The surface covered by the binder lay across the β-strands of small ribosomal subunit protein bS6 from Aquificota and extended onto a neighboring helix and loop. The binder was a nanobody (VHH), numbered here sequentially along its chain. All structures were modelled, and every effect on binding was judged from those models rather than measured.

Target sequence: MRYYELVFVLKPTLTEEEISSKVESVQSLITSNGGEIYNFEKWGRKELAYPIQNFNSGYYFIINFKTENYELPSKLEYNLRLDEDVIRFLAFKTKPPKKEEVKEETSAEKVEAAE

Starting nanobody: QVKLQESGGGLVQPGESLTLSCAVSVRITSKNELGWYRQAPGKQREMVASIVEGIPTSYLDSVKGRFTVSRDNTKNTVKLQMNSLKPEDTAIYYCNALIVAGRELYDYWGQGTQVTVSS

The predicted pose of the binder on its target:
């Protein structure tokens, strides 16, 4: 089992519906190829240091997934590189998530949180 | 501040080889994607090769089998070996680093080096 993080950036000209559809497409690409998504984050609109496809900003998204299909990251990168709406992306291997950090703030007994 | 400095460009004949080198001012880690992009006149910048630890190296289809990206952690450099060069490989080649730190994505570029393959 390997854990990965994908950061990807969508064109700033997409509508909210187009963004939702594209995000679902990326998630489906992961899940259809043996990936299990366990975290998803929206980082909002951010500037790019160099314009890509004449865009100087984009919408940033983060997907954390785990898989035993070790060809999945390569397949993901290949498909994202061909996608006209994805202007930037980076996938990399990560440590397993610290699931207990989310729960440490909710019980009657408080536990010391990791940073 | 991260700085990238390319070298190794020049004018060559078709079929010849060049090695591009990029000096990186910070230590290369597993969360860094390092790569080479190119931009021909009137075209948008395109990825040529990228390398990140733990993931198979990615190449532009038209250079696959001819170009090889590598990194040297001892010298803190990234190299692009360009074999069997063709006129369509003529472009400015840029070194690029993507760095994830503290839930931010940082994007650094070198100044570029010209590669010209005579036609």
């Amino acid at each position: 089992m390997r854990y990965y993080e994908l950061v990807f950036v969508l064109k700033p000209t997409l509508t909210e519906e187009e963004i939702s559809s594209k995000v679902e497409s990326v998630q489906s690409l992961i899940t259809s190829n043996g990936g299990e998504i366990y975290n998803f984050e929206k980082w909002g609109r951010k500037e790019l240091a160099y314009p890509i496809q004449n865009f100087n900003s984009g919408y940033y998204f983060i997907i954390n997934f785990k898989t035993e299909n070790y060809e999945l990251p390569s397949k993901l990168e290949y498909n994202l590189r061909l996608d006209e709406d994805v202007i930037r992306f980076l996938a990399f291997k990560t440590k397993p998530p610290k699931k207990e950090e989310v729960k440490e703030e909710t019980s009657a007994e408080k536990v010391e949180a990791a940073e | 501040q991260v700085k990238l400095q390319e070298s190794g460009g020049g004018l060559v004949q078709p079929g010849e080889s060049l090695t591009l080198s990029c000096a990186v001012s910070v230590r290369i880690t597993s969360k860094n994607e390092l790569g080479w992009y190119r931009q021909a006149p009137g075209k948008q910048r395109e990825m040529v090769a990228s390398i990140v630890e733990g993931i198979p190296t990615s190449y532009l289809d038209s250079v696959k089998g001819r170009f090889t990206v590598s990194r040297d952690n001892t010298k803190n450099t990234v190299k692009l070996q360009m074999n069997s060069l063709k006129p369509e490989d003529t472009a400015i080649y840029y070194c690029n680093a993507l760095i994830v730190a503290g839930r931010e994505l940082y994007d650094y570029w070198g100044q570029g080096t010209q590669v010209t393959v005579s036609s």

Each round edited the best design so far, called the reference, and was compared with it.

## Round 1: E104L

E104L, in CDR3, was predicted to boost binding and became the reference. The starting design could not be placed reliably on the target, whereas the edited one docked with Leu104 against target Tyr60. A nonpolar side chain probably suited that aromatic ring better than a carboxylate did.

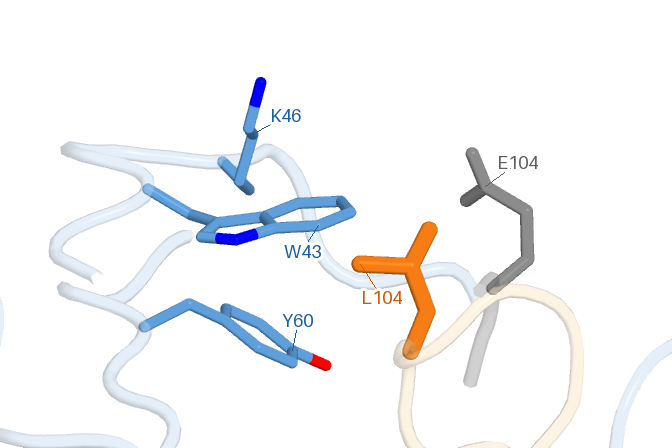
E104L near target Trp43, Lys46 and Tyr60, with the old side chain gray, the new one orange and target residues blue. Here and below, any dashes link polar atoms that lie close in one sampled model; a bond that most other predictions lack is treated as absent in the text.

## Round 2: K31R

The CDR1 edit K31R left predicted binding about the same and was not kept. Lysine and arginine both rested against target Phe92, as their similar long, positively charged side chains would suggest.

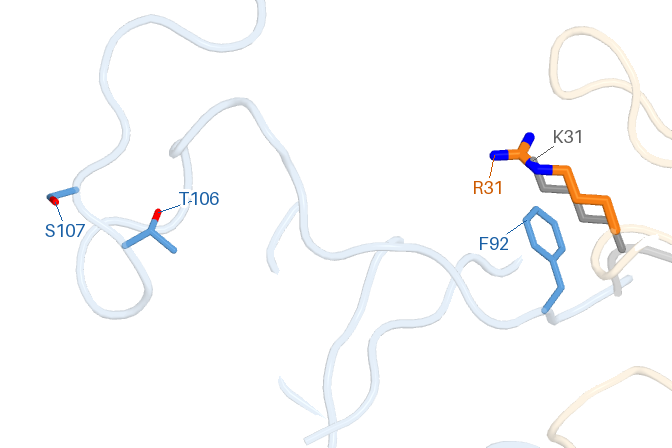
K31R with target Phe92, Thr106 and Ser107.

## Round 3: S30N and V100L

Together, S30N in CDR1 and V100L in CDR3 outperformed the reference in silico, and both were retained. Ser30 had only grazed target Phe92, while Asn30 hydrogen-bonded to the backbone of target Lys93. Leu100 kept valine's contact with Phe92 but exchanged target Leu90 for Val7, and binder Leu104 additionally reached target Lys46. The polar bond and the longer hydrophobic side chain could each have helped.

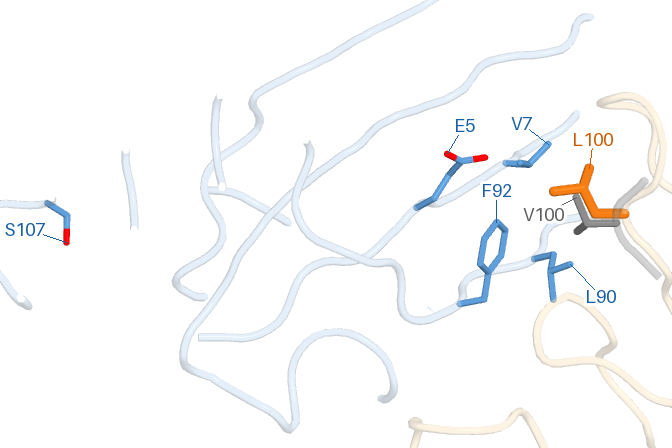
V100L among target Glu5, Val7, Leu90, Phe92 and Ser107.

## Round 4: N32I and E53S

With N32I in CDR1 and E53S in CDR2, the nanobody was more likely to bind, by the model, and became the reference. Neither residue at position 32 contacted the target consistently. Glu53 had brushed target Lys93, whereas Ser53 formed a backbone-to-backbone hydrogen bond with it. Nearby, the binder's Gly54 backbone hydrogen-bonded to target Tyr4, against which binder Ile55 also settled.

Binder Glu33 lost its salt bridge to target Arg81, and binder Tyr108 left target Tyr50. The smaller serine may have let CDR2 approach more closely, although the two edits were not separated.

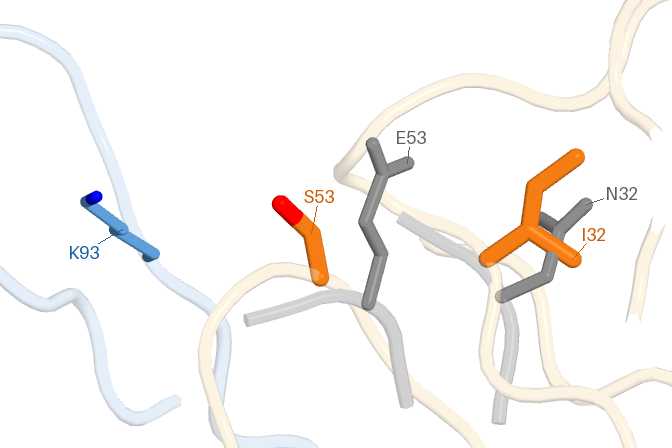
E53S and N32I, with target Lys93.

## Round 5: K31R

Repeated on the newer reference, K31R again made no clear difference in silico, so lysine stayed. Either residue leaned on target Phe92, and binder Ile55 lost contact with target Tyr4 at no evident cost.

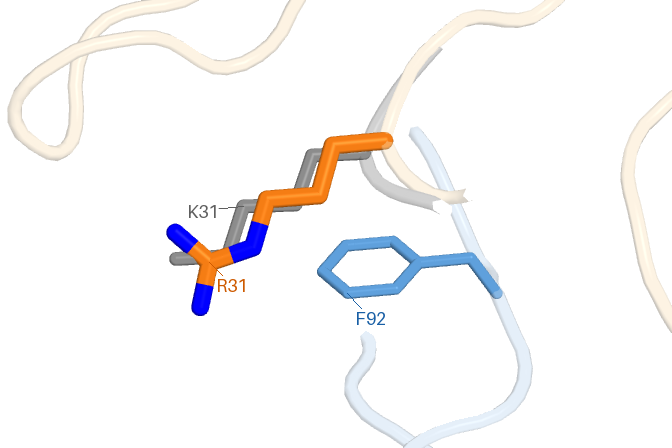
K31R beside target Phe92.

## Round 6: V52T

V52T, in CDR2, performed on a par with the reference in silico and was set aside. Threonine, similar in shape to valine, preserved the contact with target Phe92, and its hydroxyl was apparently tolerated.

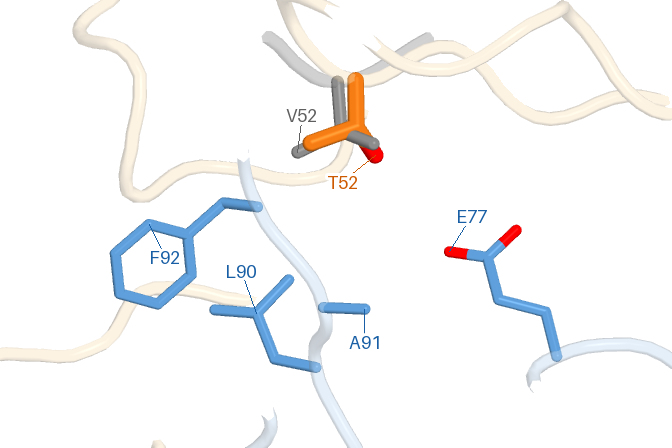
V52T near target Glu77, Leu90, Ala91 and Phe92.

## Round 7: E33Y

The CDR1 edit E33Y was predicted to diminish binding sharply and was rejected. Glu33 had sat close to target Glu77, a pairing of like charges, yet tyrosine left the nanobody without a dependable pose. The ring may have been too bulky, or the acid useful near target Arg81, but the contacts did not settle this.

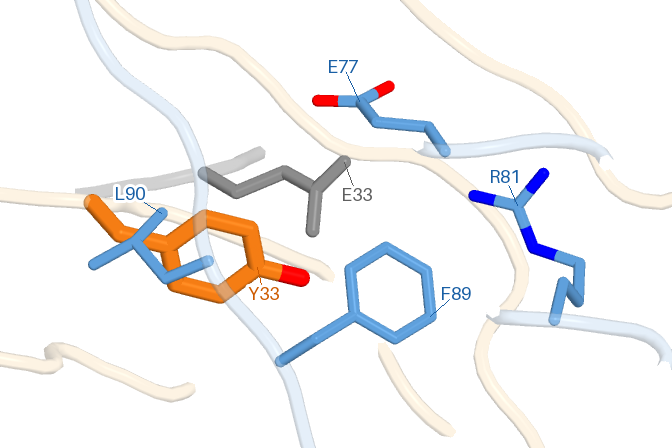
E33Y with target Glu77, Arg81, Phe89 and Leu90.

## Round 8: L98Y and L105Y

The CDR3 pair L98Y and L105Y greatly underperformed in silico and was discarded. Leu98 had lain against target Arg88 and Leu90. Leu105 had nestled among target Val7, Arg88, Phe89 and Leu90, with its backbone hydrogen-bonded to target Tyr60. The variant could not be docked with confidence, suggesting that one or both rings were too large for this patch.

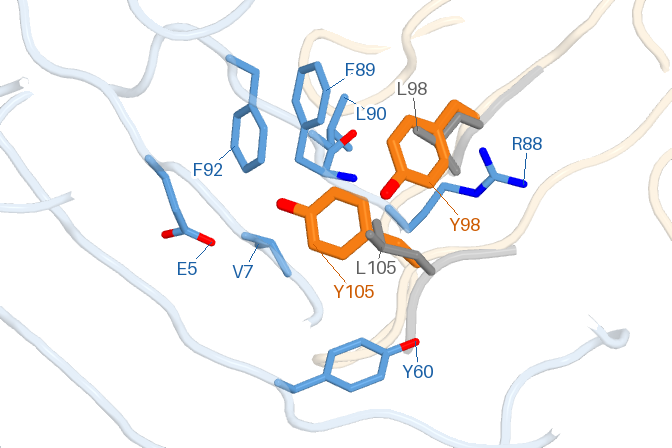
L105Y and L98Y laid onto the reference pose, with target Val7, Tyr60, Arg88, Phe89 and Leu90 among the residues drawn.

## Round 9: N30W and Y106E

Combining N30W with the CDR3 edit Y106E made binding less likely, by the model, and neither was kept. Trp30 still touched target Phe92 but lacked asparagine's hydrogen bond to Lys93. Tyr106 had covered target Ala49, which Glu106 scarcely reached, and binder Gly54 lost its bond to target Tyr4. Either edit could have been responsible.

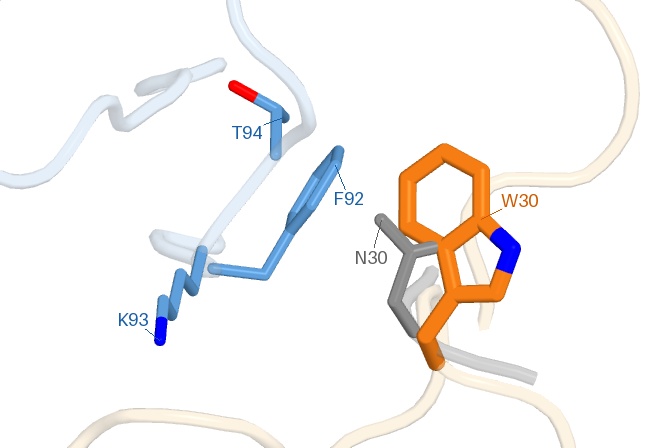
N30W beside target Phe92, Lys93 and Thr94.

## Round 10: N30Y and I55Q

N30Y with the CDR2 edit I55Q underperformed in silico, leaving the reference in place. Tyr30 gave up asparagine's contacts with target Phe92 and Lys93. Ile55 had fitted against target Tyr4, Pro73, Glu77 and Ala91, whereas Gln55 packed only against Pro73 and hydrogen-bonded to the Ala91 backbone. Binder Glu33 regained its salt bridge to target Arg81, and binder Ser58 hydrogen-bonded to Glu77. These polar gains apparently did not offset the losses.

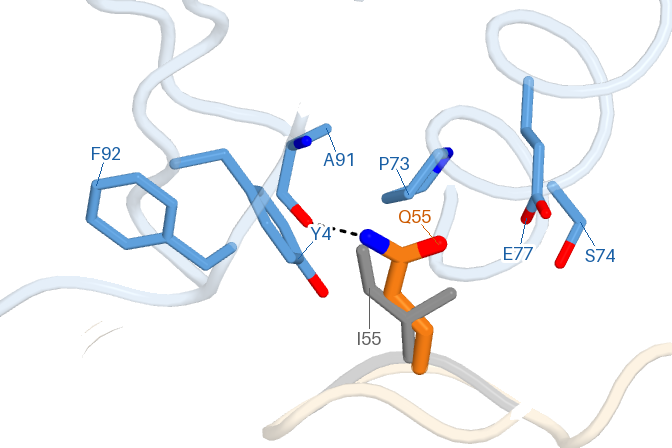
I55Q among target Tyr4, Pro73, Ser74, Glu77, Ala91 and Phe92.

## Round 11: L98W and L104Q

L98W and L104Q together were predicted to diminish binding greatly and were dropped. Trp98 stayed on target Arg88 but traded target Leu90 for Ile52. Gln104 replaced leucine's packing against target Lys46 and Tyr60 with hydrogen bonds to Tyr60 and the Glu47 backbone. Arg88 also switched its salt bridge from binder Asp107 to binder Glu33. Bulk at position 98, polarity at 104, or both may have unsettled CDR3.

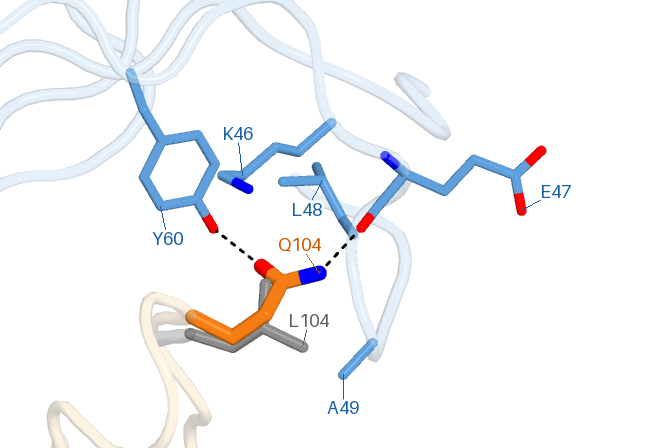
L104Q with target Lys46, Glu47, Leu48, Ala49 and Tyr60.

## Round 12: Y106F

Predicted binding was essentially unchanged by Y106F, which was not adopted. Phenylalanine covered target Ala49 as tyrosine had, implying that the hydroxyl was dispensable. Binder Leu98 slipped off target Arg88 without a clear penalty.

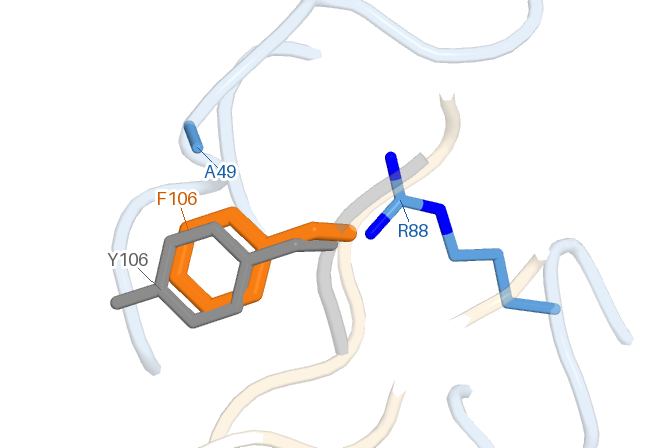
Y106F near target Ala49 and Arg88.

## Round 13: S53V

S53V made the nanobody less likely to bind, by the model, so serine remained. Val53 lost the backbone hydrogen bond to target Lys93 and merely skimmed that residue, although binder Glu33 recovered its salt bridge to target Arg81. Since glutamate had also lacked the bond, a small side chain probably helped the backbones meet.

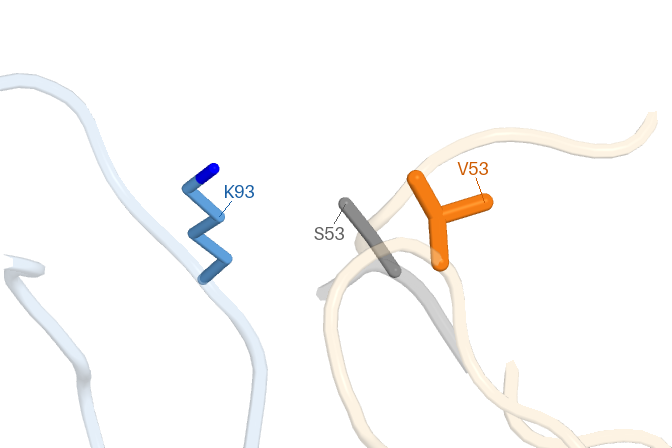
S53V beside target Lys93.

## Round 14: L98I

L98I roughly matched the reference in silico and was not carried forward. Leucine's packing against target Arg88 and Leu90 gave way to light contact with Phe89 and Leu90, while binder Glu33 paired with target Arg81 and binder Tyr108 met target Tyr50. Close packing at position 98 thus appeared unnecessary.

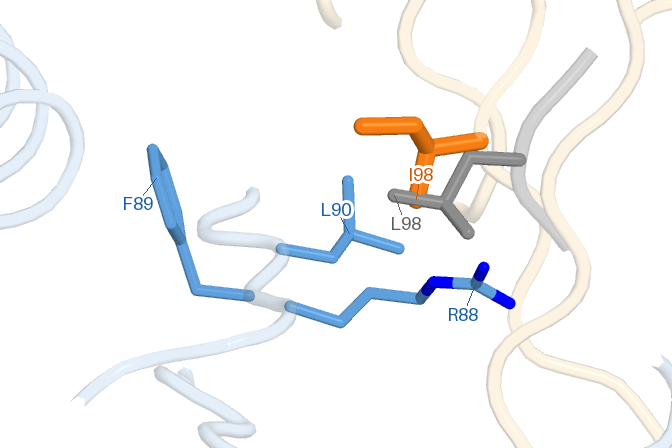
L98I with target Arg88, Phe89 and Leu90.

## Round 15: N30V and L98Y

The combination of N30V and L98Y underperformed by a wide margin in silico and was rejected. Val30 lost the hydrogen bond to target Lys93 and only grazed it and Phe92. Tyr98 left target Arg88 and brushed Phe89 and Leu90, while binder Glu33 and Tyr108 gained the same partners as in round 14. Because isoleucine had caused similar shifts harmlessly, the missing bond or the ring's bulk seemed likelier causes.

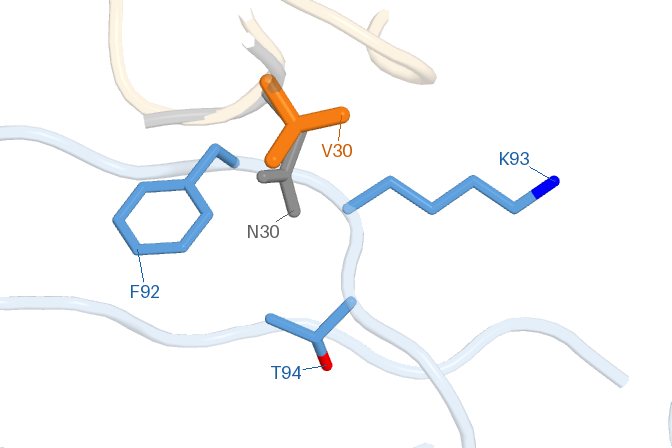
N30V near target Phe92, Lys93 and Thr94.

## Round 16: L98F and L105Y

With L98F and L105Y, binding was far less likely, by the model, and both leucines stayed. No reliable pose remained to replace their contacts around target Arg88 and Leu90. Omitting the hydroxyl at position 98 therefore did not rescue the round 8 pair, consistent with crowding at either position.

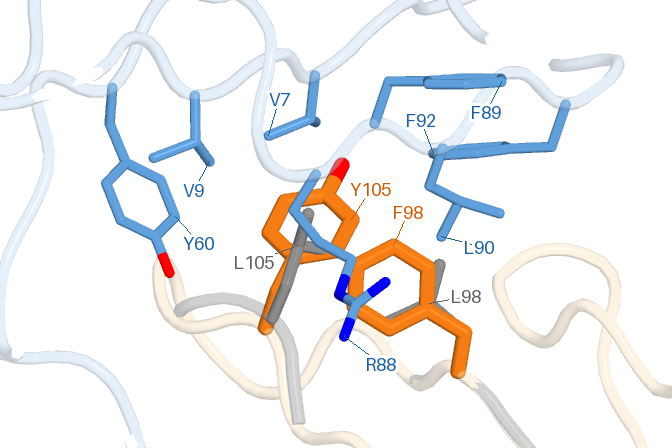
L105Y and L98F laid onto the reference pose, with target Val7, Val9, Tyr60, Arg88, Phe89, Leu90 and Phe92.

## Round 17: T57A

T57A, in CDR2, was predicted to boost binding and became the reference. Neither threonine nor alanine had a stable target contact, and the binder lost both the Val52 packing against target Phe92 and the Gly54 bond to target Tyr4. The contacts did not explain the gain.

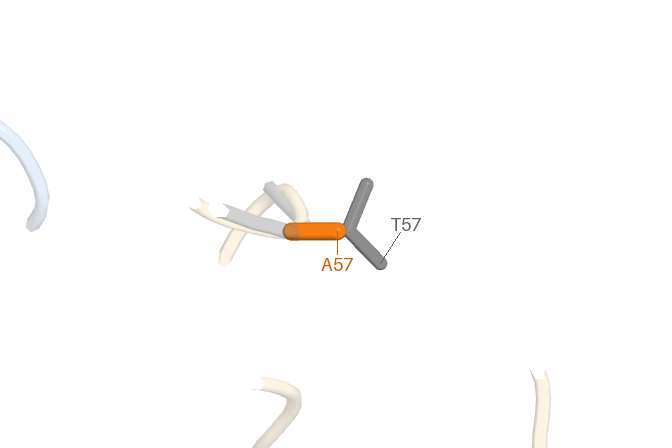
T57A, with no target residue close enough to be drawn.

## Final design and target preferences

The best design carried S30N, N32I, E53S, T57A, V100L and E104L. It far outperformed the starting nanobody in silico, although its modelled interface was only moderately confident.

Final nanobody: QVKLQESGGGLVQPGESLTLSCAVSVRITNKIELGWYRQAPGKQREMVASIVSGIPASYLDSVKGRFTVSRDNTKNTVKLQMNSLKPEDTAIYYCNALILAGRLLYDYWGQGTQVTVSS

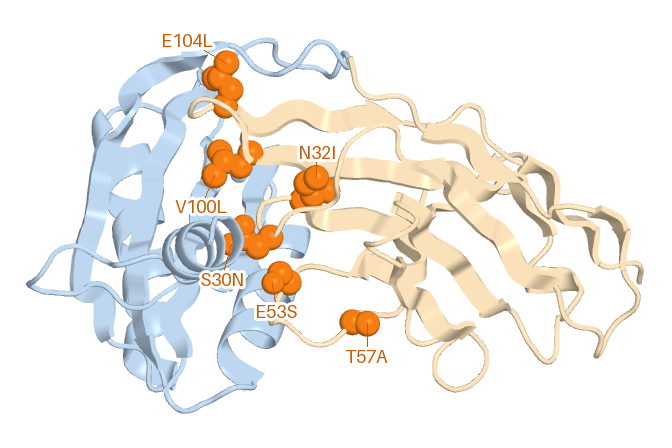
The whole final complex, with the target pale blue, the binder pale orange and side chains differing from the start as orange spheres.

The predictions favored a leucine-rich CDR3, with Leu100 on target Val7 and Phe92, Leu104 on target Lys46 and Tyr60, and Leu105 among target Val7, Tyr60 and Arg88 to Leu90. Around these, binder Arg103 and Asp107 formed salt bridges to target Glu41 and Arg88, respectively, and framework Met47 lay against target Arg81, although none was varied. Either tyrosine or phenylalanine at binder position 106 served to cover target Ala49.

In the other loops, the predictions favored Asn30 and a small Ser53, both hydrogen-bonded to the target Lys93 backbone, and nonpolar Ile55 against target Pro73, Glu77 and Ala91. Alanine was preferred to threonine at 57, and conservative edits at 31, 52 and 98 were tolerated.

The predictions disfavored tyrosine at binder position 33, valine at 53 and glutamate at 104. On evidence from paired edits only, they also argued against aromatic rings at 98 or 105, replacing Asn30, glutamine at 55 or 104, and glutamate at 106. Added polar contacts did not rescue variants that gave up nonpolar packing.